# An antibody Fv against dynein light chain Tctex-type 1

A lysine on a helix of the target, dynein light chain Tctex-type 1 from Alveolata, sat between the two CDR3 loops of the starting Fv. The effects described here, like the structures behind them, came from computation and not from experiment.

Target sequence: MDDEGENEFVTEQVQEIAKHAINSTLTNVTYTREKVNQWCQQIIDSCLKELSKLDKPFKYCVTCIIMQKNGAPLHTAATAFWDTKTDGLCCMQVGNDTMDCIVTIYAMQI

Starting Fv: VH: DVQLQESGPSLVKPSQTLSLTCSVTGDSRRSGIWSWIRKFPGNRLEYMGYVLFSGSTKYNPSLKSRISITRDTSKNQYYLDLNSVTTEDTATYYCANGSLKYWGQGTLVTVSA VL: DIVLTQSPATLSVTPGNSVSLSCRASQSVDKYLHWYQQKSHESPRLLIKYATELLSGIPSRFSGSGSGTDFTLSINSVETEDFGMYFCQQDDPGPYTFGGGTKLEIK

Modelled complex:
Amino acid sequence: MDDEGENEFVTEQVQEIAKHAINSTLTNVTYTREKVNQWCQQIIDSCLKELSKLDKPFKYCVTCIIMQKNGAPLHTAATAFWDTKTDGLCCMQVGNDTMDCIVTIYAMQI
Amino acid sequence: DVQLQESGPSLVKPSQTLSLTCSVTGDSRRSGIWSWIRKFPGNRLEYMGYVLFSGSTKYNPSLKSRISITRDTSKNQYYLDLNSVTTEDTATYYCANGSLKYWGQGTLVTVSA
Amino acid sequence: DIVLTQSPATLSVTPGNSVSLSCRASQSVDKYLHWYQQKSHESPRLLIKYATELLSGIPSRFSGSGSGTDFTLSINSVETEDFGMYFCQQDDPGPYTFGGGTKLEIK
């Protein structure tokens, strides 16, 4: 159909990238204060690597939050002033027994 | 279109450092990952490593003590340094993007006395 | 490291016939298996990503199948421009590795 469809933001694709990055880093680990900064960096790097491999004309911003499960509530929101026809946003939450992880990915087409 | 071109010496002596440059044009995003790959005589391909636009790198463990990949984003150039070369490092060297969709032409580097 | 074993090493075919090239991984790579063509004096060209996704601009006679450990690249009705080397490559988990290649040559 339209070759420009290859360059579009695909929410499901970006969600799978985030989910894979979180699971690859946090599966079978237990919350450890000394390691959470390293885990955040690993997840962000994994996301940026896989997003780059899509070969789409986007600039990306990635944020990563890791929170220990201890009963405290967490609420977060994200938005941007952007082009709704070309740009996209993904927020992905994945947890394990001791942690929740929230990755937000912004994609702005250039 | 993204275009990549390798440059550097075609002959290097054993024990010296092999230094190559990858020049990238046609990429206005400047957000890519840039990889180095080599092809040995006999058609074996080896992934050497990459650099992110942030400067972070990841190297093939078999090369980690000898390899350095760096960047100059103002020139949109990416560099490979491979230390302490031997004749076993004779290969055609390619730069490529992170998905290995866009490749340079390749440059043959021969290591011999 | 993940070892990718390609077979056959050489495949001779008359143009117009169909062929299948095999790539077997030493452990599961899920769908993270990609196929490349390299002709003499050219750089590798990506044909198929994620085992089955044909890149734009690649002729529809190329297709890929498989997941996990066993993967196949199929060429329906080989044309003369298809002769050359074919490589599989995996990129999760690392380190990234390539198969040893299959040479497709005219019979």

Binder residues carry H: (heavy) or L: (light), target residues have no prefix, and numbering is sequential along each chain. That lysine, K53, formed a salt bridge with L:D91 and lay against H:S99. H:N97 and H:S99 hydrogen-bonded to D55, H:I33 and H:Y50 flanked K49, and H:R29 rested on I110.

## H:G98A and L:Y96D

Binding was evaluated for H:G98A with L:Y96D, and the pair was predicted to help. In CDR-H3, the glycine had only grazed K53, whereas alanine settled against S52, perhaps filling a small gap with its methyl group. In CDR-L3, tyrosine had brushed K49 and K53, and aspartate made no lasting contact, though its charge may suit the nearby lysines. This variant became the current lead.

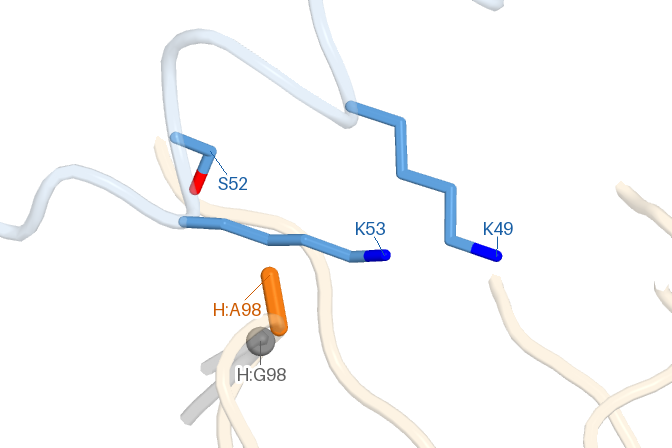
H:G98A beside K49, S52 and K53, with the old side chain gray, the new one orange and target residues blue. Only one of the repeated predictions is pictured each time, with dashes for its possible hydrogen bonds; a bond that most other predictions lack is treated as absent in the text.

## H:R29W and L:K49Y

Predicted binding after H:R29W and L:K49Y was worse than that of the current lead. Tryptophan in CDR-H1 kept the I110 contact and added P57, while the light-chain framework position lost a faint touch on L54. These contacts did not explain the loss, and the pair was dropped.

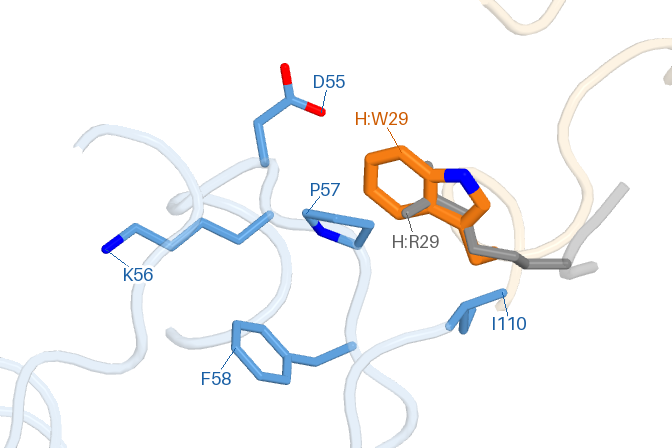
H:R29W with D55, K56, P57, F58 and I110.

## H:R29F and L:D91Y

With H:R29F and L:D91Y introduced, the model showed far looser binding. The Fv could not be placed reliably, so no new contacts could be read. Tyrosine cannot reproduce the salt bridge from L:D91 to K53, a plausible cause, although the change opposite I110 may also have mattered.

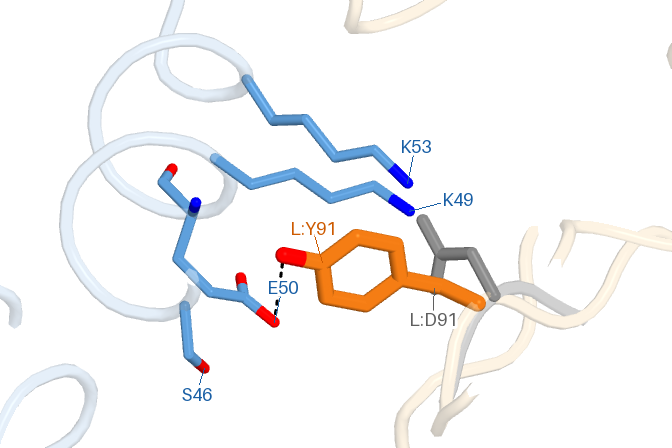
L:D91Y with S46, K49, E50 and K53.

## L:Y50S and L:D91Y

For the L:Y50S and L:D91Y variant, the computed result was a large loss relative to the current lead. Again no dependable pose emerged. L:Y50, in CDR-L2, had only skimmed K53, so suspicion fell on L:D91Y, the mutation shared with the previous variant. Neither variant was kept.

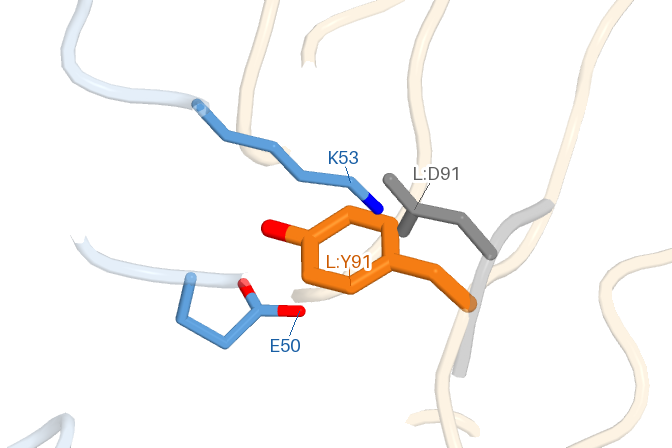
L:D91Y with E50 and K53.

## H:I33A and L:D92Y

The H:I33A and L:D92Y variant had higher predicted affinity than the current lead. Alanine in CDR-H1 stayed against K49 but gave up the isoleucine's contact with S52. In CDR-L3, a hydrogen bond to H20 gave way to a glancing touch. Meanwhile, framework residue H:Y47 gained a hydrogen bond to K49, and H:L52 closed onto the same lysine, suggesting that the smaller side chain let K49 nestle in. Both mutations were carried forward.

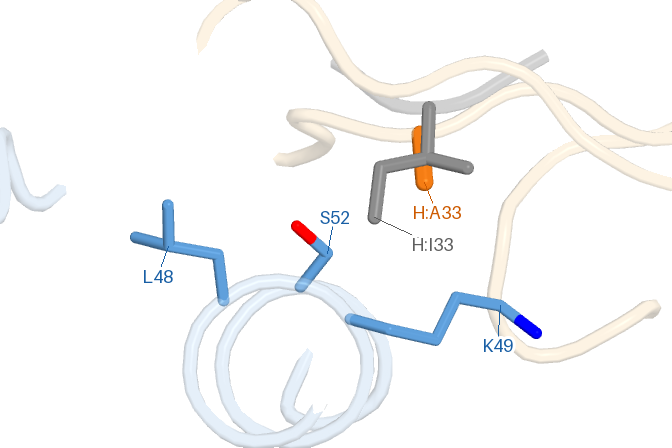
H:I33A with L48, K49 and S52.

## H:R29S and H:A98Q

For H:R29S with H:A98Q, the predicted verdict was strongly unfavorable. Serine made only fleeting contact with F58, K59 and I110. Glutamine retained the alanine's contacts with K49 and K53 but lost S52. The pose shifted, pulling H:R30 off P57 and both H:A33 and H:Y47 off K49. Glutamine may have been too long for the space, and the current lead stood.

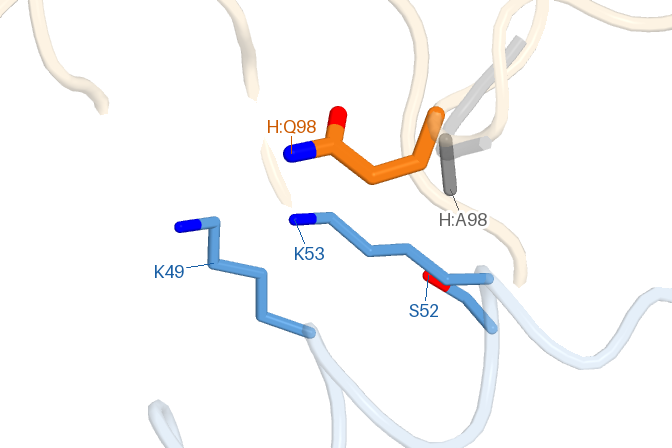
H:A98Q with K49, S52 and K53.

## H:R29S and H:S99G

H:R29S combined with H:S99G was predicted to hurt binding. The short serine at position 29 again hardly reached I110. Glycine in CDR-H3 removed the hydroxyl that had bonded to D55 and loosened the contact with K53. The H:N97 bond to D55 and the H:Y47 bond to K49 also disappeared. A new salt bridge from H:K101 to D55 apparently did not compensate, and the variant was discarded.

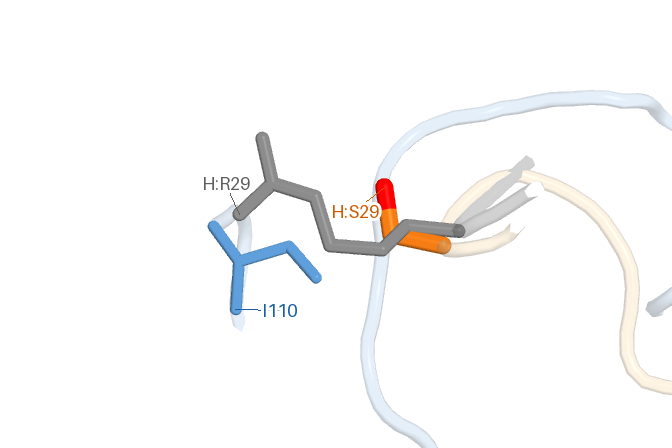
H:R29S with I110.

## H:A98Y and L:Y92Q

Modelled binding after H:A98Y and L:Y92Q was much worse than that of the current lead. L:Q92 traded a light touch on H20 for a hydrogen bond to E50, and H:K101 came against D55. Like glutamine before it, however, tyrosine at H:98 lost S52 while the pose moved and K49 slipped from H:A33 and H:Y47. The repetition suggested crowding at H:98, and the pair was dropped.

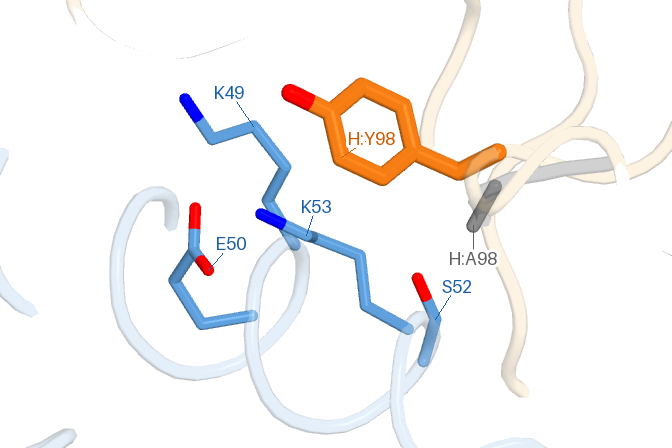
H:A98Y with K49, E50, S52 and K53.

## L:Y32N and L:P93S

Introducing L:Y32N and L:P93S left predicted binding about steady. The CDR-L1 tyrosine had brushed H20, and the CDR-L3 proline had leaned on H20 and S24. Neither replacement held a contact. New hydrogen bonds, from H:S31 to S52 and from the L:Y92 backbone to H20, may have offset those losses. The current lead was retained.

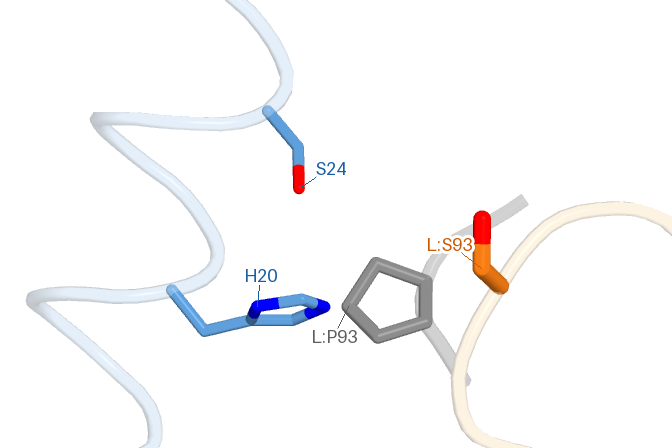
L:P93S with H20 and S24.

## H:R29Y and H:Y50T

The computed result for H:R29Y with H:Y50T was a loss relative to the current lead. The new tyrosine still met I110, but threonine in CDR-H2 no longer reached K49. In a shifted pose, H:F53 met L48 and K49, and H:S54 met Q41. However, H:A33 and H:Y47 let go of K49, and H:R30 left P57. The new contacts seemed a poor exchange, and the variant was set aside.

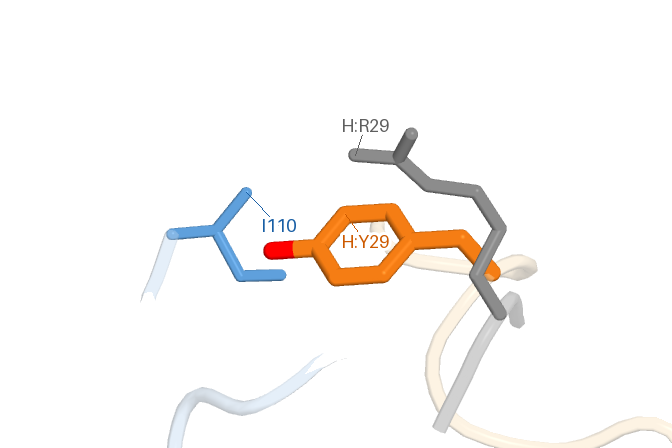
H:R29Y with I110, the old binder laid onto the new pose.

## H:A33L and L:D91G

Predicted affinity was lower for H:A33L with L:D91G. Glycine abolished the salt bridge to K53 and only skirted K49, E50 and K53, though L:Y92 gained contact with E50. Leucine still touched K49, but H:Y47 and H:L52 lost their hold on it, reversing the gains seen when this position shrank. Either lost charge or restored bulk could have been responsible, and neither mutation was kept.

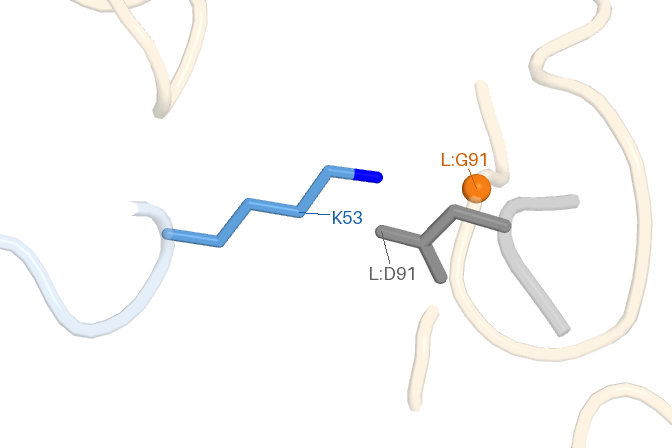
L:D91G with K53.

## H:S31N and H:Y50L

The modelled verdict on H:S31N with H:Y50L was unfavorable. In CDR-H1, a marginal contact moved from S52 to D55. Leucine stayed against K49, yet the pose changed and H:A33 and H:Y47 disengaged from that lysine. A flat aromatic ring may support the lysine's long side chain better than a branched group does. The current lead was unchanged.

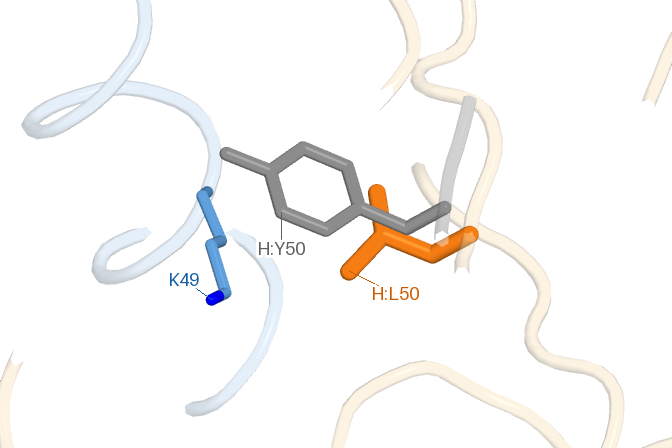
H:Y50L with K49.

## H:Y50V and H:S56T

H:Y50V together with H:S56T was computed to hurt binding. Threonine in CDR-H2 stayed at the fringe of Q41 and D45, as serine had, and H:S54 gained a hydrogen bond to D45. Valine fell short of K49, which also lost H:A33 and H:Y47, while H:A98 parted from S52. This again pointed to a need for the ring at H:50, and the variant was dropped.

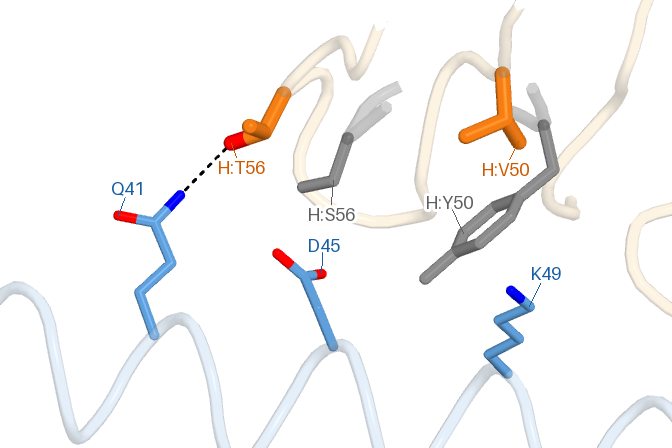
H:S56T and H:Y50V with Q41, D45 and K49.

## H:S56V and H:S99L

Predicted binding after H:S56V and H:S99L was far worse than that of the current lead. Valine kept only a slight touch on D45. Leucine lay against K53 but could not hydrogen-bond to D55, and H:N97 lost its bond there too. K49 also came away from H:A33 and H:Y47. As with glycine, the missing hydroxyl at H:99 was a likely contributor, and the pair was not kept.

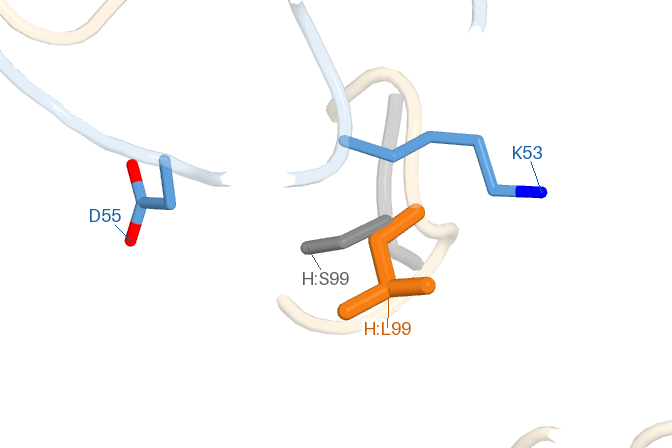
H:S99L with K53 and D55.

## H:F53D and L:E53T

With H:F53D and L:E53T introduced, the model showed tighter binding. Neither position, in CDR-H2 and CDR-L2 respectively, held a consistent target contact before or after, so direct contacts did not account for the gain. Both mutations were carried forward.

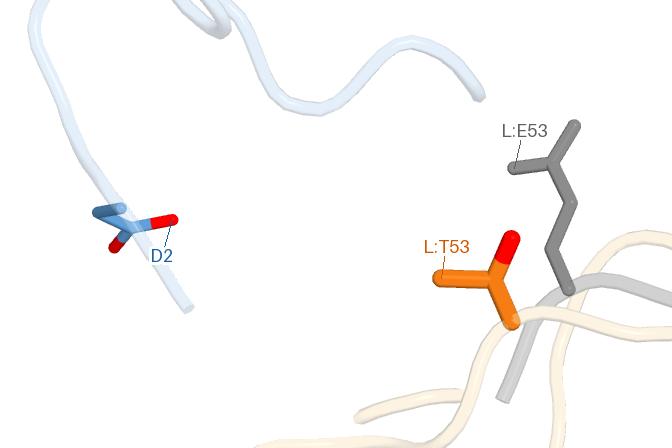
L:E53T with D2.

## The final design

That variant was the overall best, combining H:I33A, H:F53D, H:G98A, L:E53T, L:D92Y and L:Y96D. Its predicted binding was far better than that of the starting Fv, with moderate confidence in the modelled interface.

Final Fv: VH: DVQLQESGPSLVKPSQTLSLTCSVTGDSRRSGAWSWIRKFPGNRLEYMGYVLDSGSTKYNPSLKSRISITRDTSKNQYYLDLNSVTTEDTATYYCANASLKYWGQGTLVTVSA VL: DIVLTQSPATLSVTPGNSVSLSCRASQSVDKYLHWYQQKSHESPRLLIKYATTLLSGIPSRFSGSGSGTDFTLSINSVETEDFGMYFCQQDYPGPDTFGGGTKLEIK

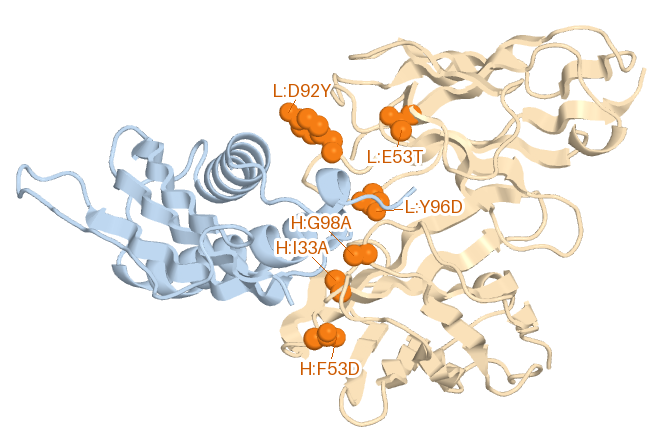
The final complex, with the target pale blue, the binder pale orange and side chains that differ from the start as orange spheres.

## What the target wants from a binder

The predictions favored a close fit around K49, S52, K53 and D55. Because mutations came in pairs, the preferences at single positions remained inferences.

K53 favored an acidic partner at L:91, and D55 favored small hydrogen-bonding side chains, supplied by H:N97 and H:S99. K49 was best enclosed by the ring of H:Y50, the hydroxyl of H:Y47, the hydrophobic H:L52 and a small alanine at H:33. Alanine also suited H:98, against S52 and K53.

Around this core, H:S31 and the H:G32 backbone bonded to S52, H:S56 bonded to D45, and H:R30 engaged N7, D55 and P57. Arginine remained the preferred residue at H:29, opposite I110, since every variant replacing it fared worse. The light-chain contacts near H20 appeared more tolerant of change.

The predictions argued against bulk at H:33 or H:98, and against removing the charge at L:91, the hydroxyl at H:99 or the ring at H:50. Extra contacts elsewhere did not rescue variants that loosened the hold on K49, K53 or D55.